# A nanobody against a bacterial RNA pseudouridine synthase

The nanobody covers a patch of bacterial RNA pseudouridine synthase where an exposed β-strand lies beside several loops. This surface offers backbone groups for hydrogen bonding, along with a mix of nonpolar, polar and charged side chains. All structures and effects on binding described here are computed, not measured.

Target sequence: MSAIEILFESNQIIVITKPAGTISEHNKFEADNAEALVRAHLGKKVKTPFVGITHRLDRVTSGILLMAKRPGTLKTVNQWFENRQIKKTYLAITSSAPELASGILEHHLWTDVEHKKALVVSGKKKGAKLAQLSYRTLAVTDFGCLLEIKPKTGRFHQIRVQLAHIGCPIIGDEKYGNAQPYLKQQIALHAYKLELPEAINECPVQFTAGTPDTGLWSRFKD

Starting nanobody: QLQLVESGGGLVQAGGSMRLSCAASGTISNYQMGWHRQAPGKQRELVARILGGFIYYDDSVKGRFTISRDNTKNTVYLQMNSLKVEDTAVYYCAAIPIGYRITTEPYESYWGQGTQVTVSS

Co-folded model of the target and the binder:
Amino acid sequence: MSAIEILFESNQIIVITKPAGTISEHNKFEADNAEALVRAHLGKKVKTPFVGITHRLDRVTSGILLMAKRPGTLKTVNQWFENRQIKKTYLAITSSAPELASGILEHHLWTDVEHKKALVVSGKKKGAKLAQLSYRTLAVTDFGCLLEIKPKTGRFHQIRVQLAHIGCPIIGDEKYGNAQPYLKQQIALHAYKLELPEAINECPVQFTAGTPDTGLWSRFKD
Amino acid sequence: QLQLVESGGGLVQAGGSMRLSCAASGTISNYQMGWHRQAPGKQRELVARILGGFIYYDDSVKGRFTISRDNTKNTVYLQMNSLKVEDTAVYYCAAIPIGYRITTEPYESYWGQGTQVTVSS
């Protein structure tokens, strides 16, 4: 059973660092998932703990994952995500720098369910959804480019496909065209910060997950 | 300021090959180098980039085009094989400095004037 790092816990929420390679929520095919690990942790004090999934990270993505410990809290946090009141910051290490040091990416994305892949498509394609993020290049080096990413939307594989589309594929992301070897079941994408619109009781409004100590992240430690 | 001059363009029949060169006025080892192209009536698009050991190709050219660099000659190349009419464009060389923070300002990319590639059927 994988270990998780707990960043904050109260009666209402639990905030963890999800390791890359672990899926976010339960499914019948994978018993070792972040939801199950949190439920096991909470079960040390409560026989049947409530665990509410508020948002997800891709299997290959590391970083902040917030879960609700109460149904009322789940409802509140779901509304904040739905209304785009939660601000998210990711860090990515890409194999190429964008042409512009900073910018806004806006694309229409379509999900190829059969191949479990997002595609950039015309906005006229049925089922296409608008995806928007902003980015800022923090470093350009011979071993990779560090980008700060702030998504406004949360579409399936959004950051991965939008960066690949502009010629800046994330290191390790073979599905979106990066053939460079990296770590098993990992890409260089990390959910770095999460900011709530207001405190839930006395919790902090901002949470930060330190980057992994593995792969290329250690070469960019600030 | 780095200056870039493209050469090697011209007319070629579909299925043919062509090699573009980009001569730099100074050392290129400290730069991400790239090729872009602009077809008539279209926006400029990325074709290939090289940064240290990392190479990127656009899907439309993958397997047909090869980017390379010769740091001793301060020159970047684009070998284009199995050319298609759709590859007809002005091709531009571009450079972004390495090892320096490119956080917000100023804009630091350098561009050449371009070289015309025309692929006839």

Numbering runs sequentially along each chain, not by an antibody scheme. Each design is built on and compared with the parent sequence, meaning the best so far.

## CDR3 between the target's loop and strand

S109H, in CDR3, ranks higher than the starting sequence. Ser109 hydrogen-bonds to the backbone of target Glu99, and histidine keeps that bond while also resting against the residue. Elsewhere, binder Arg49 leaves target Pro98 and gains hydrogen bonds to Ser96 and the Gly167 backbone. Either change could contribute, and S109H is carried forward.

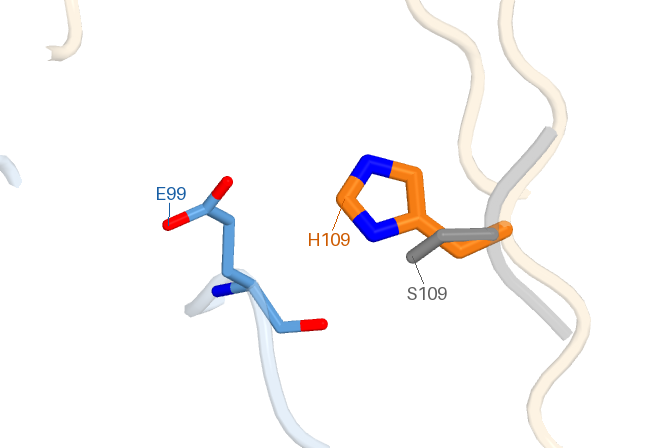
S109H beside target Glu99, with the old side chain in gray, the new one in orange and the target in blue. In every panel, a dashed line is a polar contact in that particular model; only those that persist from model to model count as bonds in the text.

I96F+I98L scores far below the parent sequence. Phe96 keeps the contact with target Ala97 and adds Val140, while Leu98 stays on Thr141 but trades Asp142 for Val140. Binder Arg49 loses target Ser96, and binder Tyr56 loses Pro169. The reshaped CDR3 may disturb the seating of CDR2, though neither substitution can be blamed alone.

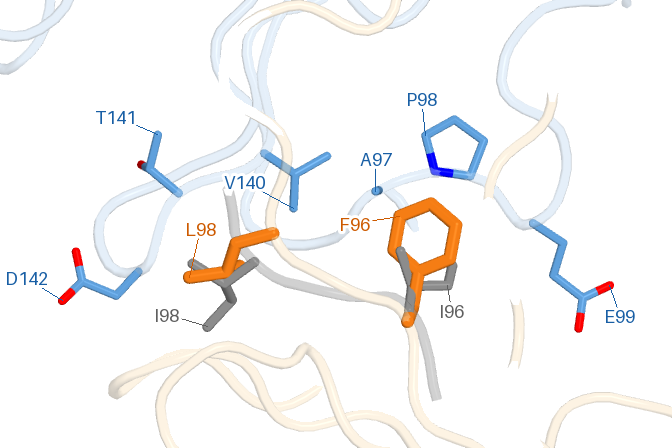
I96F+I98L with target Ala97 to Glu99 and Val140 to Asp142.

## CDR2 on the loops and CDR3 on the strand

With F54T, predicted affinity is much lower. In CDR2, Phe54 spans target Ser95, Phe143, Ile171 and Gln180, whereas threonine reaches only Ser95. The small, polar side chain probably leaves uncovered a partly hydrophobic patch that suits an aromatic ring.

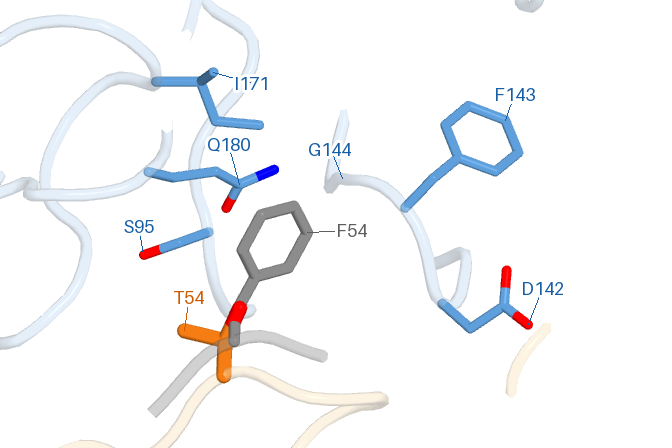
F54T among target Ser95, Phe143, Ile171 and Gln180.

R49L, also in CDR2, is expected to hurt greatly. Arg49 lies against target Ser96 and hydrogen-bonds to it and to the backbones of Ala97 and Gly167. A leucine side chain cannot make these bonds, which is a likely cause. The design has no reliable placement on the target, so its new contacts are unknown.

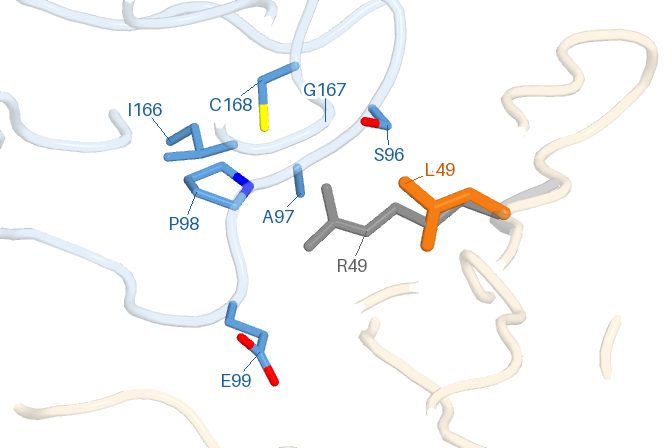
R49L laid onto the parent's pose, near target Ser96, Ala97 and Gly167.

Y100K, in CDR3, ranks far lower than the parent sequence. Tyr100 touches target Thr137 and Val140 and shares a backbone hydrogen bond with the latter. Lysine only grazes Leu138 to Thr141 and Asp222, suggesting that a flexible, charged chain covers this strand poorly. Gains elsewhere, including a salt bridge from binder Arg49 to target Glu99, do not compensate.

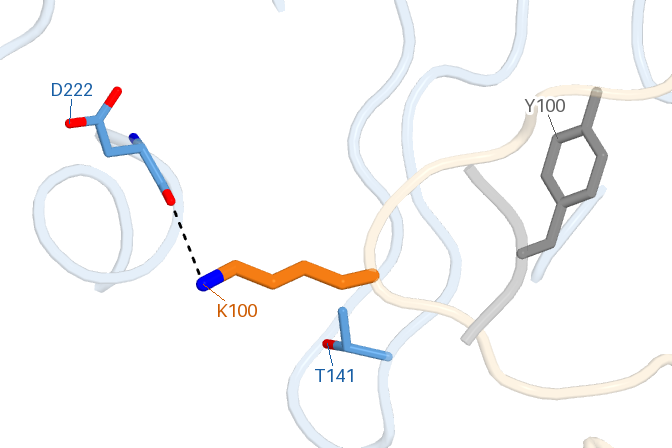
Y100K near target Thr141 and Asp222, with the parent laid onto the new pose.

R49W is far inferior by the score, and its binding geometry is uncertain. Tryptophan is large, but it lacks the charge and flexible reach of arginine, which bonds to target Ser96, Ala97 and Gly167. Together with R49L, this suggests that the site needs polar interactions that bulk cannot replace.

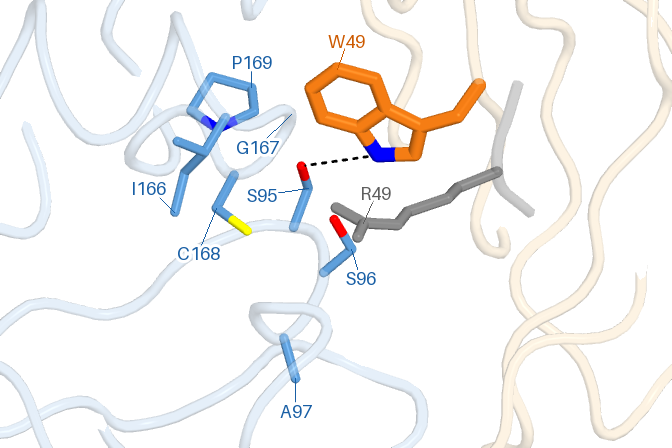
R49W among target Ser95 to Ala97 and Ile166 to Pro169.

## The surface around target Ala97, Thr141 and Asp142

Q32I+L51T scores far below the parent sequence. In CDR1, Gln32 sits against target Ser96 and Ala97 and hydrogen-bonds to the Ala97 backbone, while Leu51 of CDR2 touches Asp142. Isoleucine removes the amide, and threonine offers less nonpolar surface than leucine. No dependable complex emerges, and the two effects cannot be separated.

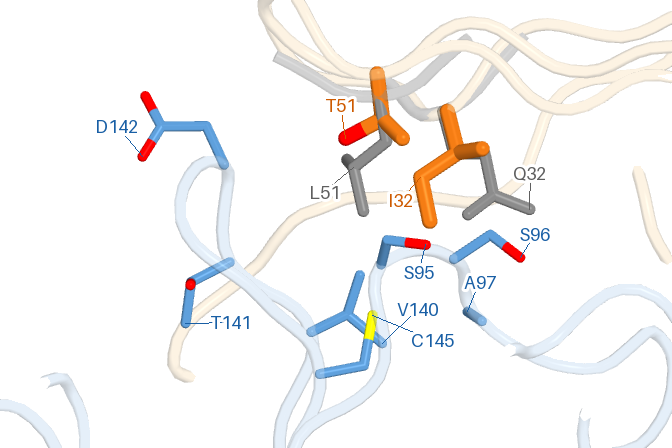
Q32I+L51T laid onto the parent's pose, near target Ser96, Ala97, Thr141 and Asp142.

Predicted affinity is lower with I98V. Binder Ile98 contacts target Thr141 and Asp142, but valine, one carbon smaller, keeps only Thr141. Both side chains are β-branched and hydrophobic, so the shorter reach is the simplest explanation.

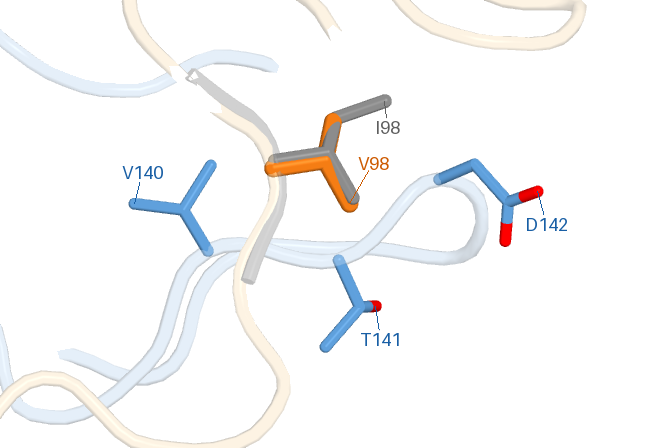
I98V beside target Val140, Thr141 and Asp142.

L51F+R101F ranks much lower. In the parent sequence, Leu51 meets target Asp142, and Arg101 of CDR3 meets Ala139. A rigid ring could crowd either spot, and a positive charge is also lost. Without a trustworthy pose, the contacts cannot settle the cause.

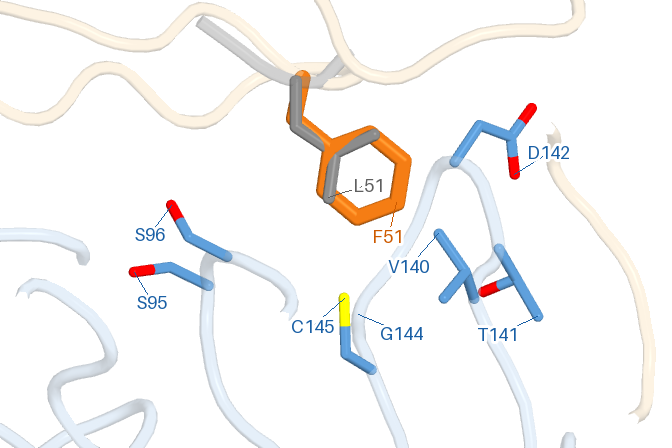
L51F near target Ser95, Ser96 and Val140 to Asp142.

L51I+I98P is expected to hurt severely. Ile51 adds target Ser96 and Thr141 to the existing Asp142 contact, but Pro98 gives up Thr141 and Asp142 and merely brushes Val140. The nanobody shifts: its Phe54 loses target Gln180, and its Tyr100 loses Thr137 and the backbone bond to Val140. Proline may bend CDR3 away from the strand, although its effect is not isolated.

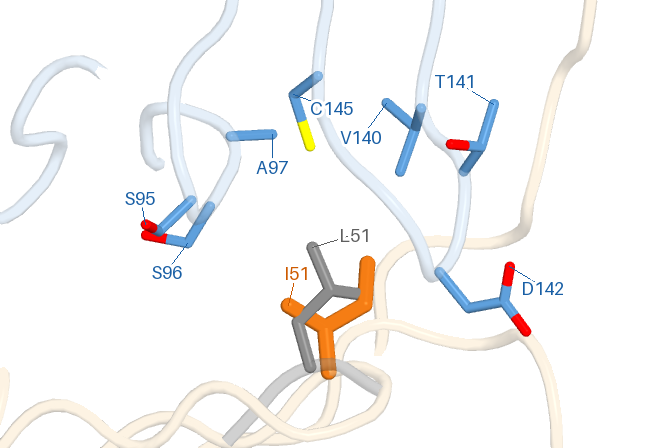
L51I near target Ser96, Thr141 and Asp142.

Q32I+Y56S is far inferior to the parent sequence by the score. It removes both the Gln32 amide that bonds to target Ala97 and the CDR2 ring that covers target Gly167 and Pro169. The resulting arrangement is too uncertain to interpret. Both designs containing Q32I fall sharply, which hints that glutamine matters, but each carries another substitution.

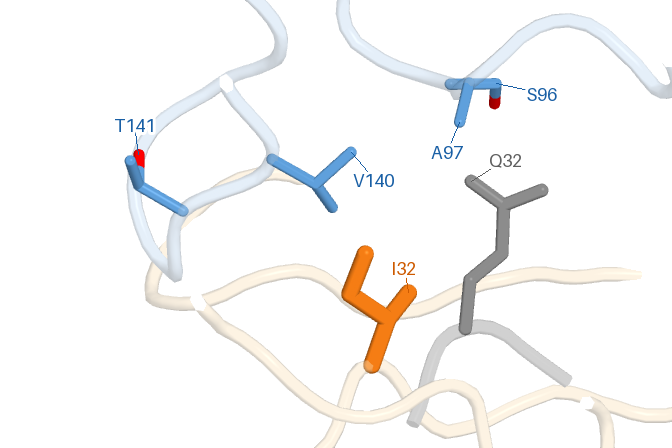
Q32I with target Ser96, Ala97, Val140 and Thr141.

## CDR3 along the strand and the flanking loop contacts

G99I+E108P scores about level with the parent sequence and is not kept. Like glycine, Ile99 bonds to target Val140 backbone to backbone, and binder position 108 has no lasting target contact before or after. Binder Tyr100 moves from target Thr137 and Val140 to Thr141, while binder Leu51 gains Thr141 and Ile102 gains Thr137. These exchanges may balance, and they suggest that Tyr100 is not tied to particular partners.

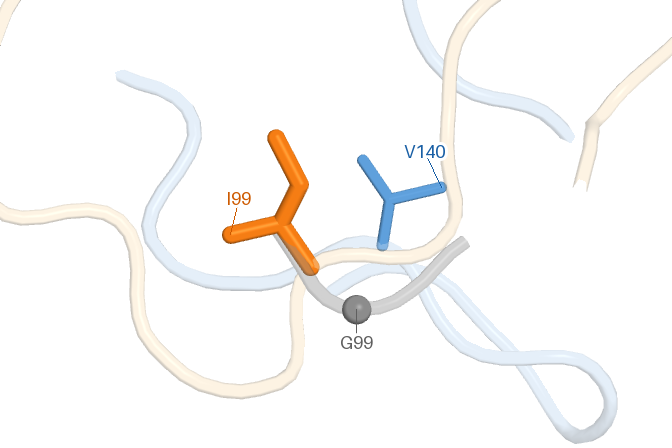
G99I beside target Val140.

For R49T+I102L, predicted affinity is far lower. In the parent sequence, Ile102 lies against target Arg136 and Leu138 and pairs with the Leu138 backbone. Whether leucine does the same is unknown, because the design cannot be placed reliably. Threonine is probably too short to reproduce the bonds of Arg49, in line with the other replacements there, but I102L may share the cost.

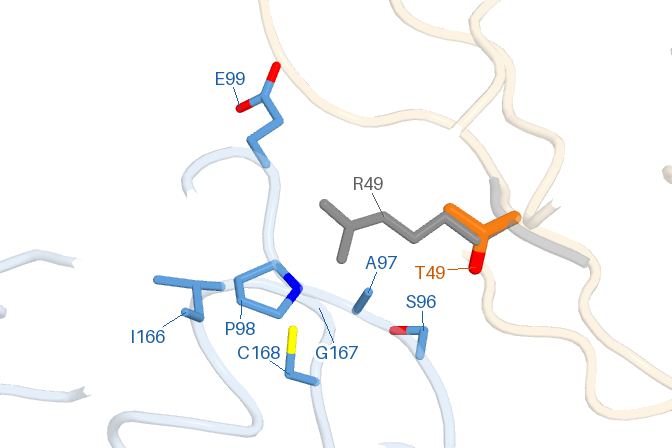
R49T laid onto the parent's pose, near target Ser96, Ala97 and Gly167.

Y56H leaves the ranking essentially unchanged, and the parent sequence retains tyrosine. Histidine covers target Gly167 and Pro169 just as Tyr56 does. A flat ring seems sufficient here, with no evident need for the tyrosine hydroxyl.

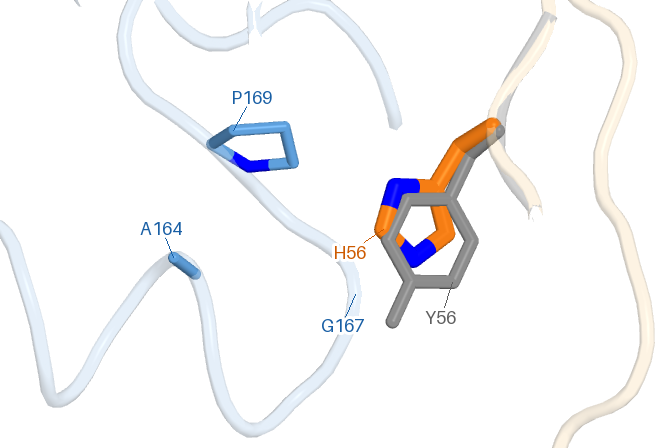
Y56H with target Ala164, Gly167 and Pro169.

F54N+Y100R ranks lower. Asn54 keeps target Ser95 and hydrogen-bonds to Gln180, but loses Phe143 and Ile171. Arg100 leaves target Thr137 and Val140 to bond with the Arg219 backbone, while binder Leu51 and Ile98 gain contact with the strand. The new interactions may explain why the drop is milder than for F54T or Y100K, yet they apparently do not make up for the rings.

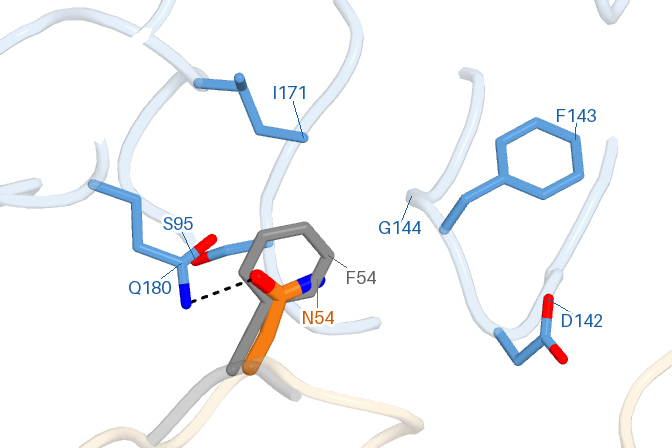
F54N among target Ser95, Phe143, Ile171 and Gln180.

G99I+H109T scores above the parent sequence and is carried forward. Ile99 preserves the backbone bond to target Val140, and Thr109, like histidine, touches target Glu99 and bonds to its backbone. The differences lie elsewhere: Glu99 gains a salt bridge from binder Arg49 and a contact from framework His36, and binder Leu51 reaches target Thr141. Meanwhile, binder Ile98 loses Thr141 and Asp142, and Tyr100 loses Thr137. Closer engagement of Glu99 may underlie the gain, but neither substitution is tested alone.

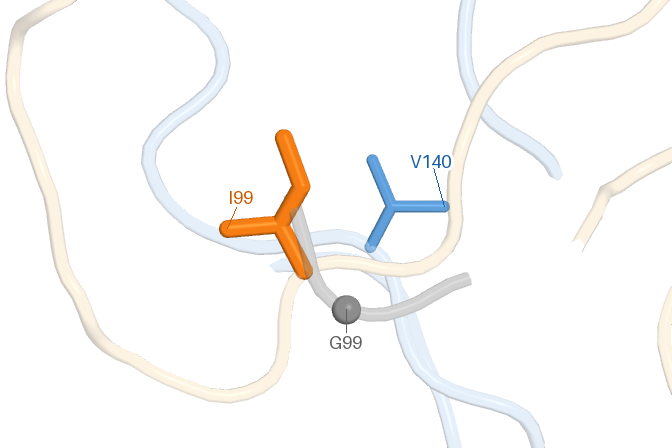
G99I next to target Val140.

## The whole interface

The best design overall differs from the start by G99I+S109T. It ranks far higher than the starting sequence, and its interface is modelled with confidence.

Final nanobody: QLQLVESGGGLVQAGGSMRLSCAASGTISNYQMGWHRQAPGKQRELVARILGGFIYYDDSVKGRFTISRDNTKNTVYLQMNSLKVEDTAVYYCAAIPIIYRITTEPYETYWGQGTQVTVSS

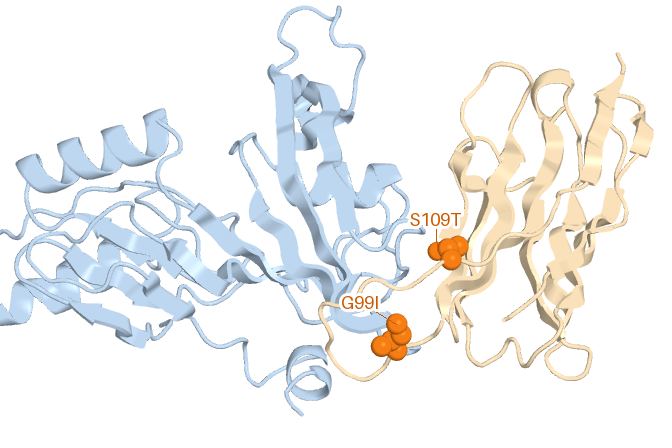
The final complex, with the target in pale blue, the binder in pale orange and the side chains changed by G99I+S109T as orange spheres.

At the target's loops, the predictions favor polar partners. The clearest is binder Arg49, which in the final model hydrogen-bonds to target Ser96 and the Ile166 and Gly167 backbones and forms a salt bridge with Glu99. Binder Gln32 supplies an amide for the Ala97 backbone, though its value is inferred only from paired substitutions. At binder position 109, the higher-ranked designs carry histidine or threonine, which both touch and hydrogen-bond to target Glu99.

The predictions also favor rings on the binder: Phe54 over target Phe143 and Ile171, tyrosine or histidine at position 56 over Gly167 and Pro169, and Tyr100, which ends up beside Thr141 to Phe143. CDR3 pairs with the target strand through its backbone at Leu138 and Val140, and binder position 99 does so as either glycine or isoleucine. Ile98 is preferred to valine, although its contacts do not persist in the final model, and Leu51 is the cautious choice, having been changed only in pairs.

The changes to avoid, by these predictions, are replacing binder Arg49, exchanging Phe54 or Tyr100 for small polar or charged side chains, and shortening or reshaping Ile98.